# Side-chain changes in a nanobody modelled against a DUF5333 protein

A helical surface that mixes greasy and charged side chains poses a problem of fit: a binder must cover the nonpolar parts without stranding a charge away from water. The target here is a DUF5333 domain-containing protein from Rhodobacterales, and the binder is a nanobody. All structures and binding effects described are predicted by computation, and none is measured.

Target sequence: MTSTLMTSARMSLAALLLGAPAYATTLADDAVVFDSMVQSVVVTEVVGGCPAISVNQRRMNRLTKKMMKQISRSGYSTGQIMLLRDEAYLARIAVAADEFYRANGVVEKNESALCALGKSEIAGRTPIGKLLQE

Starting nanobody: DVQLVESGGGLVQAGGSLGLSCAASGTNVNALVAGWYRQAPGKQREMVATSGLLGLTVYADSAKGRFTISRDNAKNTVYLQMNSLKPEDTAVYYCNYLIYAPGPRIVEYWGQGTQVTVSS

Here is the predicted structure of the unmutated complex.
Amino acid sequence: MTSTLMTSARMSLAALLLGAPAYATTLADDAVVFDSMVQSVVVTEVVGGCPAISVNQRRMNRLTKKMMKQISRSGYSTGQIMLLRDEAYLARIAVAADEFYRANGVVEKNESALCALGKSEIAGRTPIGKLLQE
Amino acid sequence: DVQLVESGGGLVQAGGSLGLSCAASGTNVNALVAGWYRQAPGKQREMVATSGLLGLTVYADSAKGRFTISRDNAKNTVYLQMNSLKPEDTAVYYCNYLIYAPGPRIVEYWGQGTQVTVSS
């Protein structure tokens, strides 16, 4: 009869130890937040550099709501949210934006290059292109 | 080559309100974070409020519920609406921008500061 008592206690402890490591996702590692911010940077630069292209405000608002919902659901602390102002985090966003420009053949961010990029993204219906309109 | 122009400071009675603004001028300004800091006599400069990408805002505890930060990206301008002002809010207020620049790199700019004085 001793195994019955040990089975109950062991299952409770074992399930806690084996089945559920505490998942702690930091805000800095949240891909939804990071990708949303990179998209925002690129959209801002295309719109600022290409007079023929404007922001699709409805879809930009939807992106913003998606990011804010992710932050709310994930329960990030105030300290984690403060990291989004941190130079190291912002530098990661800047590097990702720069990599995106290089991958799309943008060497210098002049009007011609940004207009061509923006029009290509719109035509391709990419995530960034969906945030833009002619 | 970004220039910051602050305005809106002054003298106000306790319980009153002031609005601050800070416009960033220059070509291709892509501000990732804009915000307000303050420095009272004999104290260290402290964050009051920041507005980041996609409108993500952070407030100091002393500002929550009384101050509101907002941005107009088309004008490259950040605003601080200050309500229910207290003598403890007396300070020089500085705007701050973190701007994405070629390289890539992040460049920090500070305004010249504007005095806010709250009399009792």

Residues are numbered sequentially along each chain, with no antibody numbering scheme. Changes are always in the binder. Each candidate is made from and compared with the reference, the best design so far.

## 1. L32->Y and Y100->V

In the starting binder, L32 of CDR1 touches only target L90, while Y100 of CDR3 spans target V41, E45, A94 and A97. With both changes, predicted affinity is higher, and the candidate becomes the reference.

Y32 reaches target V41, L90, I93 and A94, whereas V100 only grazes A94. The new ring seems to take over some of the surface that the old one vacates, although this pair alone cannot assign the credit.

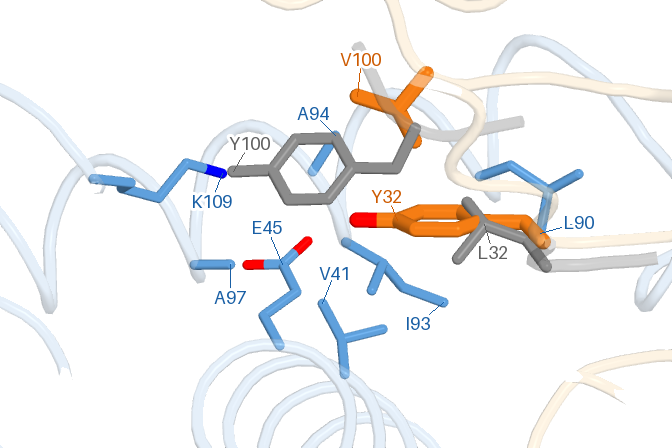
L32->Y and Y100->V near target V41, L90, I93 and A94, with old side chains gray, new ones orange and target residues blue. Each close-up shows one of several predicted models, with close polar atoms joined by dashes; the discussion ignores those that don't recur across predictions.

## 2. L56->R and I106->V

L56 in CDR2 rests on target M68 and L84, and I106 in CDR3 on target E87, L90 and A91. The pair is expected to hurt badly, and the reference stays.

No reliable pose emerges. Arginine would bring a charge into a nonpolar patch and valine would shorten a packing side chain, so either could be responsible.

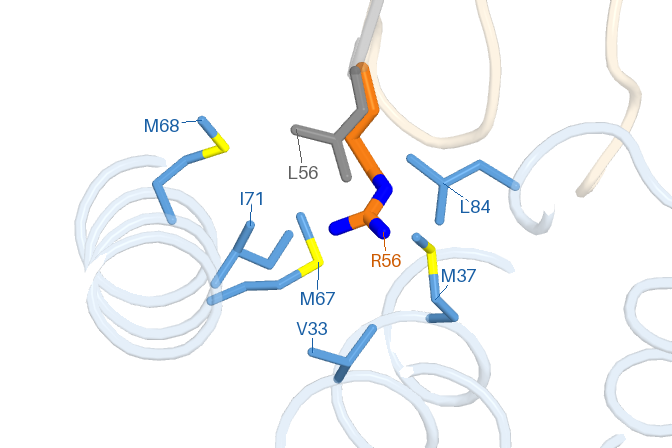
L56->R overlaid on the reference pose, near target M67, M68, I71 and L84.

## 3. V33->M and L98->E

Binder V33 (CDR1) and L98 (CDR3) both lie against target R85 and L90, and L98 also meets E87. This candidate is far inferior by the score and is dropped.

Its placement on the target is uncertain. Glutamate might pair with R85, but it would also face the like charge of E87 and the hydrocarbon of L90. Methionine may be too long for the valine's space.

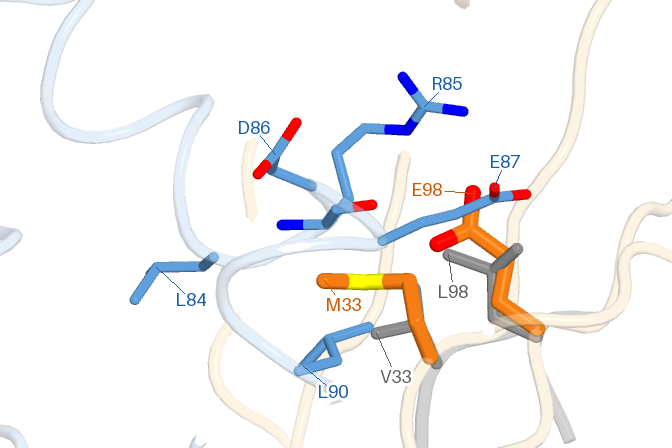
V33->M and L98->E overlaid on the reference pose, near target R85, E87 and L90.

## 4. Y32->T and V33->D

These CDR1 neighbours share target L90, with Y32 also covering V41, I93 and A94, and V33 touching R85. The modelled interface deteriorates sharply, so neither change is kept.

In a shifted pose, T32 hydrogen-bonds to target S40 and D33 forms a salt bridge with R85. These polar bonds apparently fail to repay the lost nonpolar packing.

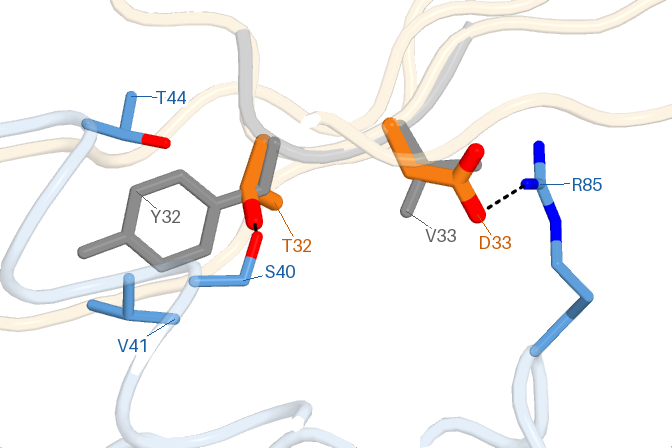
Y32->T and V33->D near target S40, V41 and R85, with the old binder overlaid on the new pose.

## 5. N30->G and L53->S

N30 in CDR1 hydrogen-bonds to target E45, and L53 in CDR2 nestles against target M37, V41 and I93. Together the changes are predicted to impair binding severely, and the reference holds.

The model finds no dependable arrangement. Glycine has no side chain to make the hydrogen bond, and serine is small and polar for a greasy site. Their separate costs are unknown.

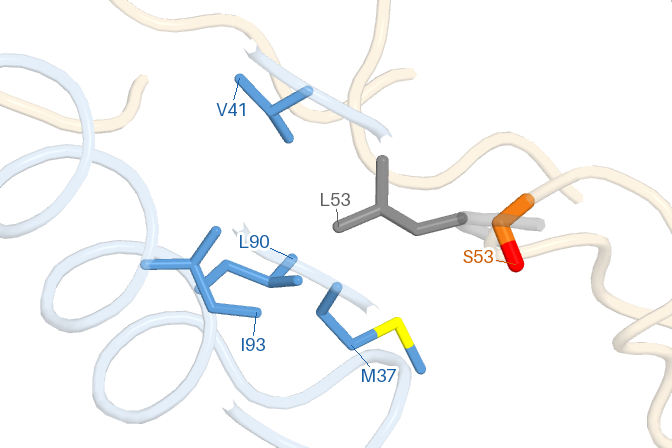
L53->S overlaid on the reference pose, near target M37, V41, L90 and I93.

## 6. L53->M

Here only binder L53 changes, where it sits among target M37, V41 and I93. Predicted affinity is much lower, and leucine stays.

M53 lies on target S40 and V41, giving up M37 and I93. Since methionine is also hydrophobic, the loss suggests that shape matters: branched leucine touches two helices at once, and the unbranched chain does not.

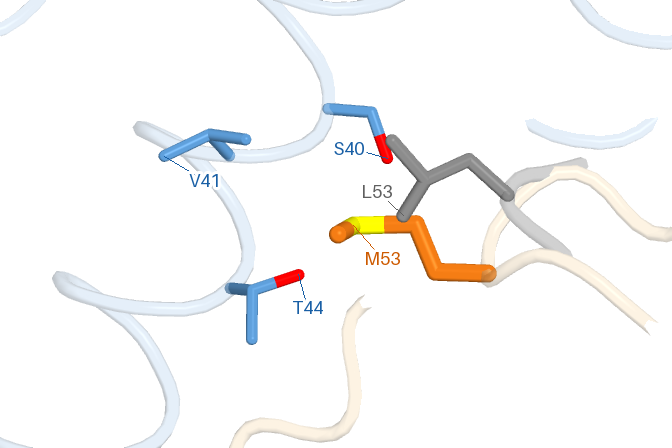
L53->M near target S40, V41 and T44, with the old binder overlaid on the new pose.

## 7. Y32->L and L56->G

Binder Y32 covers target V41, L90, I93 and A94, while L56 occupies the separate patch at M68 and L84. The combination is expected to hurt greatly and is discarded.

The nanobody docks differently, with L32 now on target M68 and I81 and the G56 backbone hydrogen-bonded to T78. Trimming two hydrophobic anchors probably leaves too little to hold the earlier orientation.

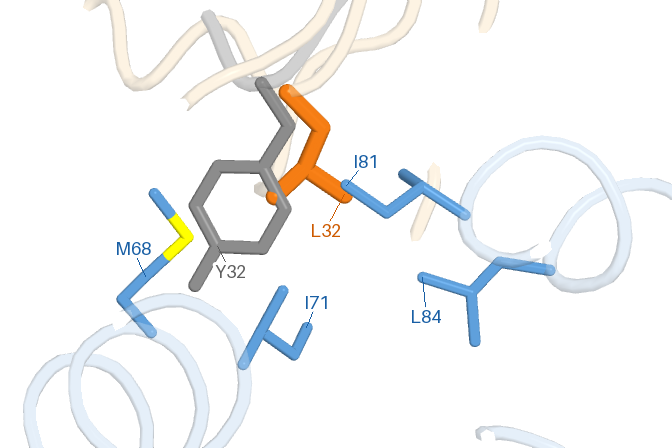
Y32->L near target M68, I71, I81 and L84, with the old binder overlaid on the new pose.

## 8. L56->Y

A single change puts an aromatic ring in place of binder L56, which contacts target M68 and L84. The result is far inferior by the score, and the reference is retained.

Y56 keeps both partners and adds target M37 and M67, but the pose shifts. CDR1 loses the bond from N30 to target E45, along with packing on A94 and R85. The bulkier residue seems to gain local contact at the expense of the wider fit.

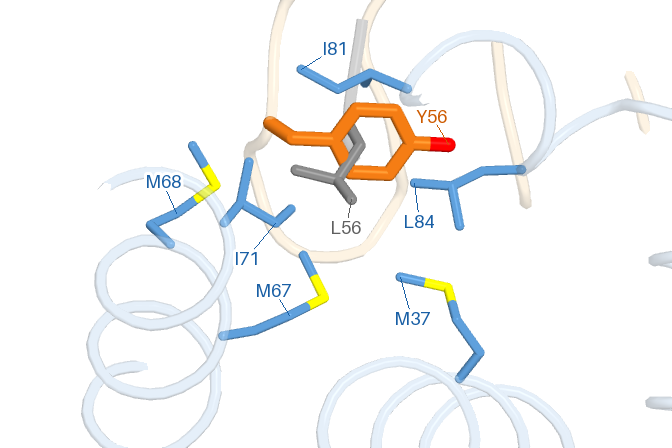
L56->Y among target M37, M67, M68 and L84.

## 9. Y32->L

Binder Y32, which contacts target V41, L90, I93 and A94, returns to leucine with nothing else altered. The reversal is predicted to impair binding, so tyrosine remains.

L32 reaches only L90, and closer packing of binder V100 on target A94 does not compensate. This isolates a benefit of tyrosine, probably its broad ring. The milder loss than in candidate 7 also implicates L56->G there.

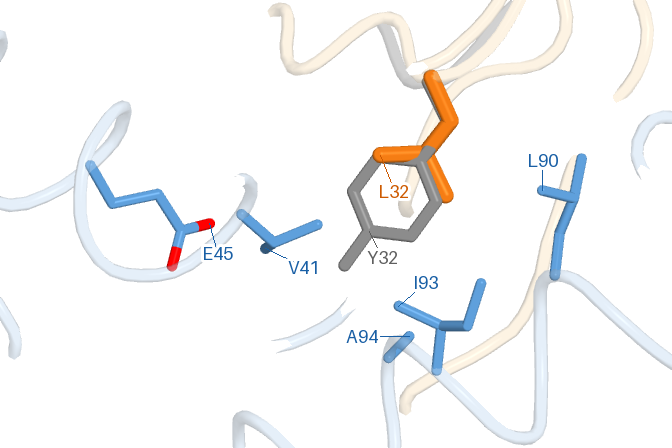
Y32->L near target V41, L90, I93 and A94.

## 10. V100->R

Binder V100 makes only glancing contact with target A94. With arginine in its place, the modelled interface improves, and this candidate is the new reference.

R100 packs against A94 and forms a salt bridge with target D98, though it also approaches the positive K109. Its long stem and charged tip plausibly suit this border between nonpolar and acidic surface. Contacts elsewhere adjust too, including a new hydrogen bond from binder N96 to target R85.

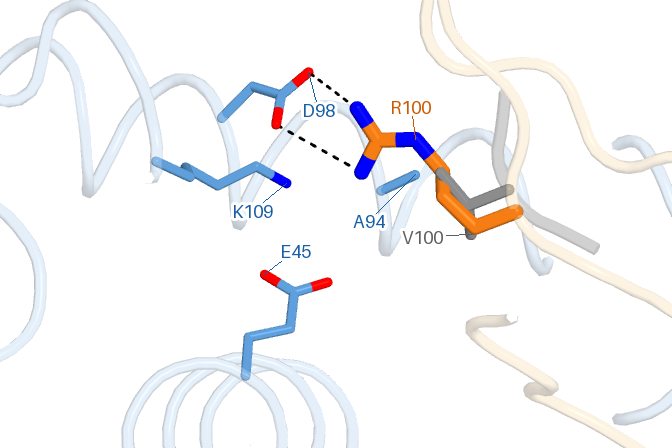
V100->R near target E45, A94, D98 and K109.

## 11. L54->F and I106->F

L54 in CDR2 touches target S36, S40, L63 and M67, and binder I106 touches E87, L90 and A91. With two phenylalanines, predicted affinity is far lower, and the candidate is set aside.

F54 trades L63 for M60 and makes a backbone hydrogen bond to T64, while F106 moves onto L90, I93 and A94. CDR1 loses contacts with target E45, R85 and A94. One or both rings may crowd the interface.

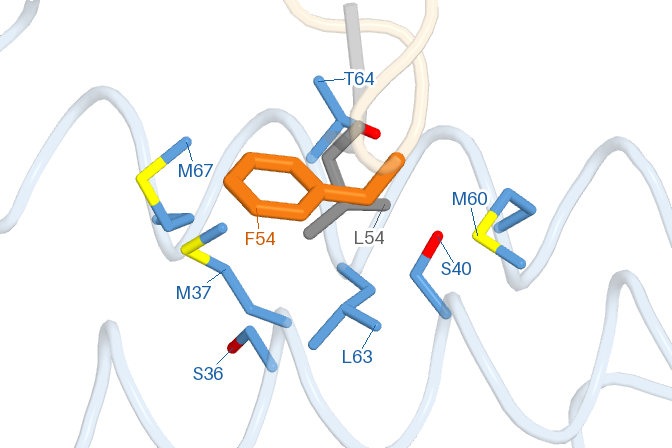
L54->F near target S36, S40, M60, T64 and M67.

## 12. I106->N and E108->Q

In CDR3, I106 lies on target E87, L90 and A91, and E108 forms a salt bridge with target R85 while sitting near the like-charged E87. The changes are expected to hurt considerably and are not adopted.

N106 scarcely touches its three neighbours, and Q108 has no lasting partner. Any relief from charge repulsion seems outweighed by the loss of packing, the salt bridge or both.

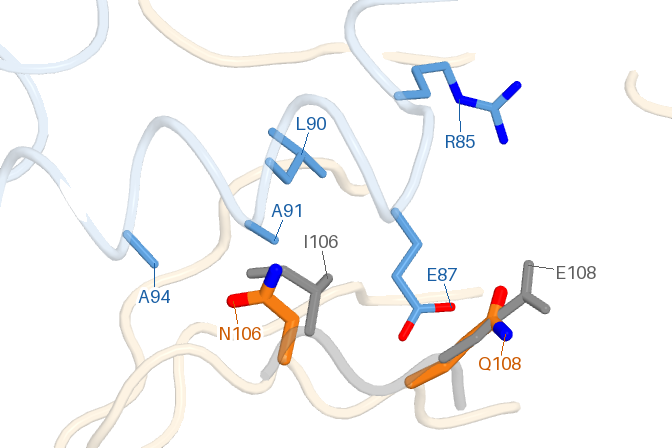
I106->N and E108->Q near target R85, E87, L90 and A91.

## 13. L53->W

The largest side chain replaces binder L53 at its site on target M37, V41 and I93. The modelled interface deteriorates markedly, leaving the reference in place.

W53 contacts M37 and T44 but neither V41 nor I93, and CDR1 loses some packing on target L90 and A94. As with methionine, a hydrophobic residue of another shape appears unable to reproduce leucine's fit.

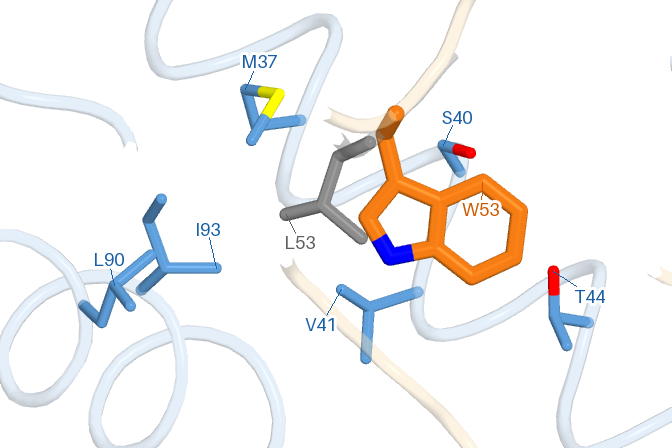
L53->W near target M37, V41, T44 and I93.

## 14. Y32->S and R100->M

Binder Y32 now rests on target V41, L90 and A94, while R100 touches A94 and pairs with D98. This candidate is predicted to impair binding heavily and goes no further.

No trustworthy pose is available. Serine removes a ring already seen to matter, and methionine cannot form the salt bridge, but the two effects cannot be separated.

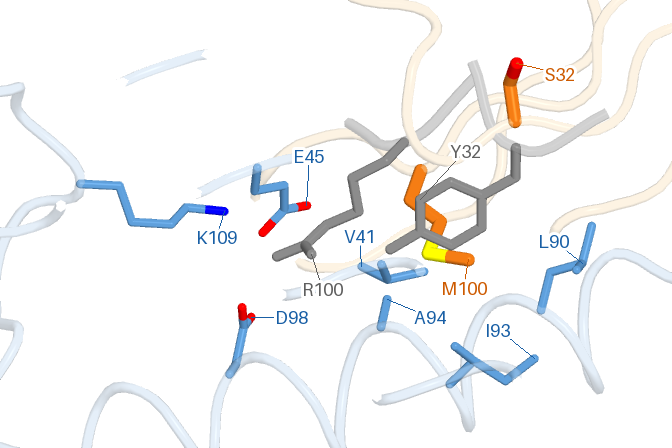
Y32->S and R100->M overlaid on the reference pose, near target V41, L90, A94 and D98.

## 15. I106->H

Binder I106, in contact with target E87, L90 and A91, is changed alone. Histidine is inferior by the score, and isoleucine is kept.

H106 retains E87 and L90 but loses A91, and CDR1 again gives up contacts with target L90 and A94. A flat, polar ring probably fits this spot less well than a branched aliphatic chain.

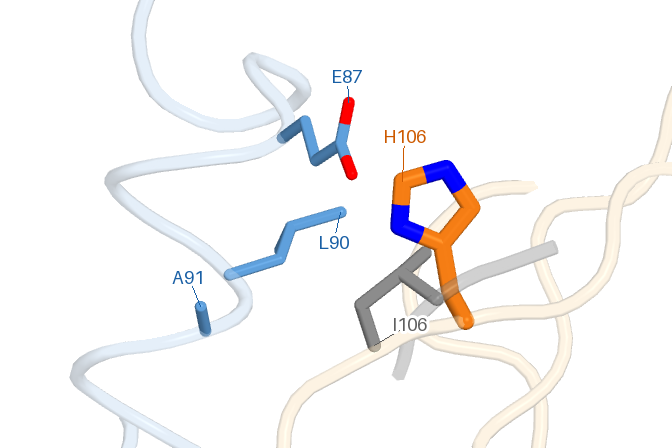
I106->H near target E87, L90 and A91.

## 16. G52->L and P104->A

G52 in CDR2 has no persistent target contact, and P104 in CDR3 lies on target A94 and V95. The pair is expected to help, and both changes pass into the reference.

L52 packs against target L84 and R85, while A104 keeps only A94. Binder L56 moves off L84 and gains M67, and the L54 backbone hydrogen-bonds to target T64. Filling unused space with leucine is a plausible cause, but neither change is tested alone.

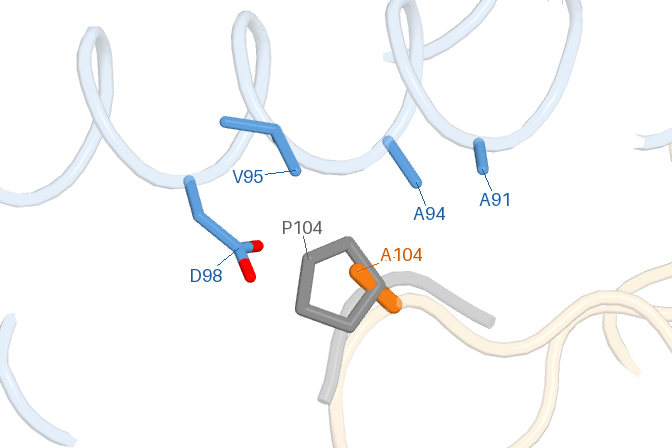
P104->A near target A91, A94, V95 and D98.

## 17. Y59->V and R100->N

Y59 in CDR2 only brushes target T78. Binder R100 packs on target A94, hydrogen-bonds to its backbone and pairs with D98, close to K109. Predicted affinity is essentially unchanged, so the reference stands.

V59 has no stable contact, and N100 just skims A94. The contacts do not explain why losing arginine's interactions costs so little. Unless the change at 59 compensates, the D98 salt bridge is dispensable in this background.

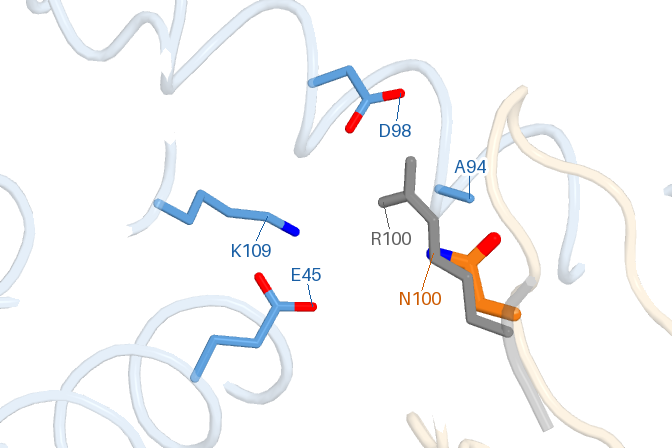
R100->N near target E45, A94, D98 and K109.

## 18. L98->H and R100->W

Binder L98 lies against target R85 and L90, and R100 engages A94 and D98. The modelled interface deteriorates substantially, and both changes are rejected.

H98 retains only L90. W100 spreads across target V41, I93, A94 and A97, while binder Y32 loses A94, L53 loses I93 and N30 loses its bond to E45. Tryptophan may compete for surface that is already covered, though histidine could equally contribute.

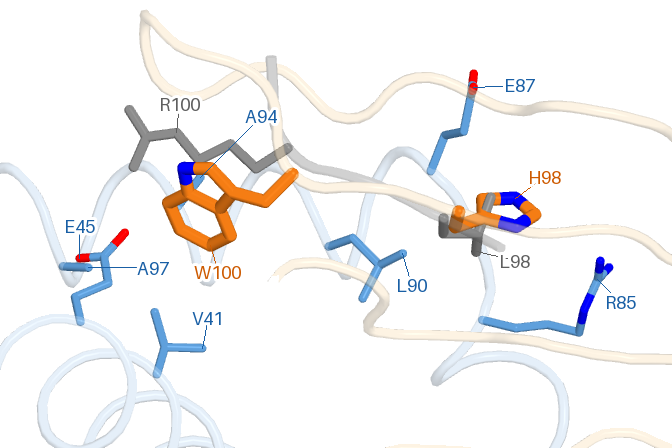
L98->H and R100->W near target V41, R85, L90, A94 and A97.

## The resulting design

Candidate 16 is the best overall. Relative to the start it carries L32->Y, G52->L, Y100->R and P104->A. Its predicted affinity is much higher, and its interface is modelled with confidence.

Final nanobody: DVQLVESGGGLVQAGGSLGLSCAASGTNVNAYVAGWYRQAPGKQREMVATSLLLGLTVYADSAKGRFTISRDNAKNTVYLQMNSLKPEDTAVYYCNYLIRAPGARIVEYWGQGTQVTVSS

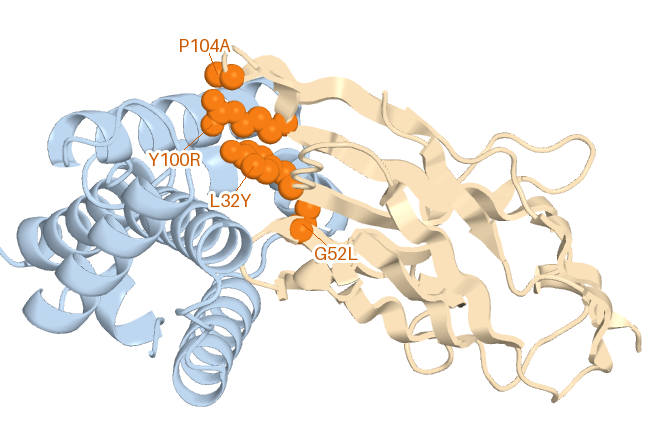
The final complex, with the target pale blue, the binder pale orange and side chains that differ from the start as orange spheres.

## What the predictions favor

The predictions favor closely fitted hydrophobic side chains at the centre of this helical site. In the binder, these are tyrosine at 32 over target V41, L90 and A94, leucine at 53 against M37, V41 and I93, leucine at 56 on M67 and M68, and isoleucine at 106 beside L90 and A91. Each is supported by a single-change comparison. Binder V33, L52, L54 and L98 extend the packing, although their evidence comes only from paired changes.

Polar groups complete the modelled interface: binder N30 meets target E45, and binder Y37, N96 and E108 surround target R85. At binder position 100, arginine beats valine, but asparagine does about as well when paired with Y59->V.

The predictions discourage exchanging central packing for polar bonds, stripping anchors down to glycine or serine, and forcing large rings into sites that leucine or isoleucine already fills. Extra bulk looks most useful where it covers open target surface without displacing neighbouring contacts.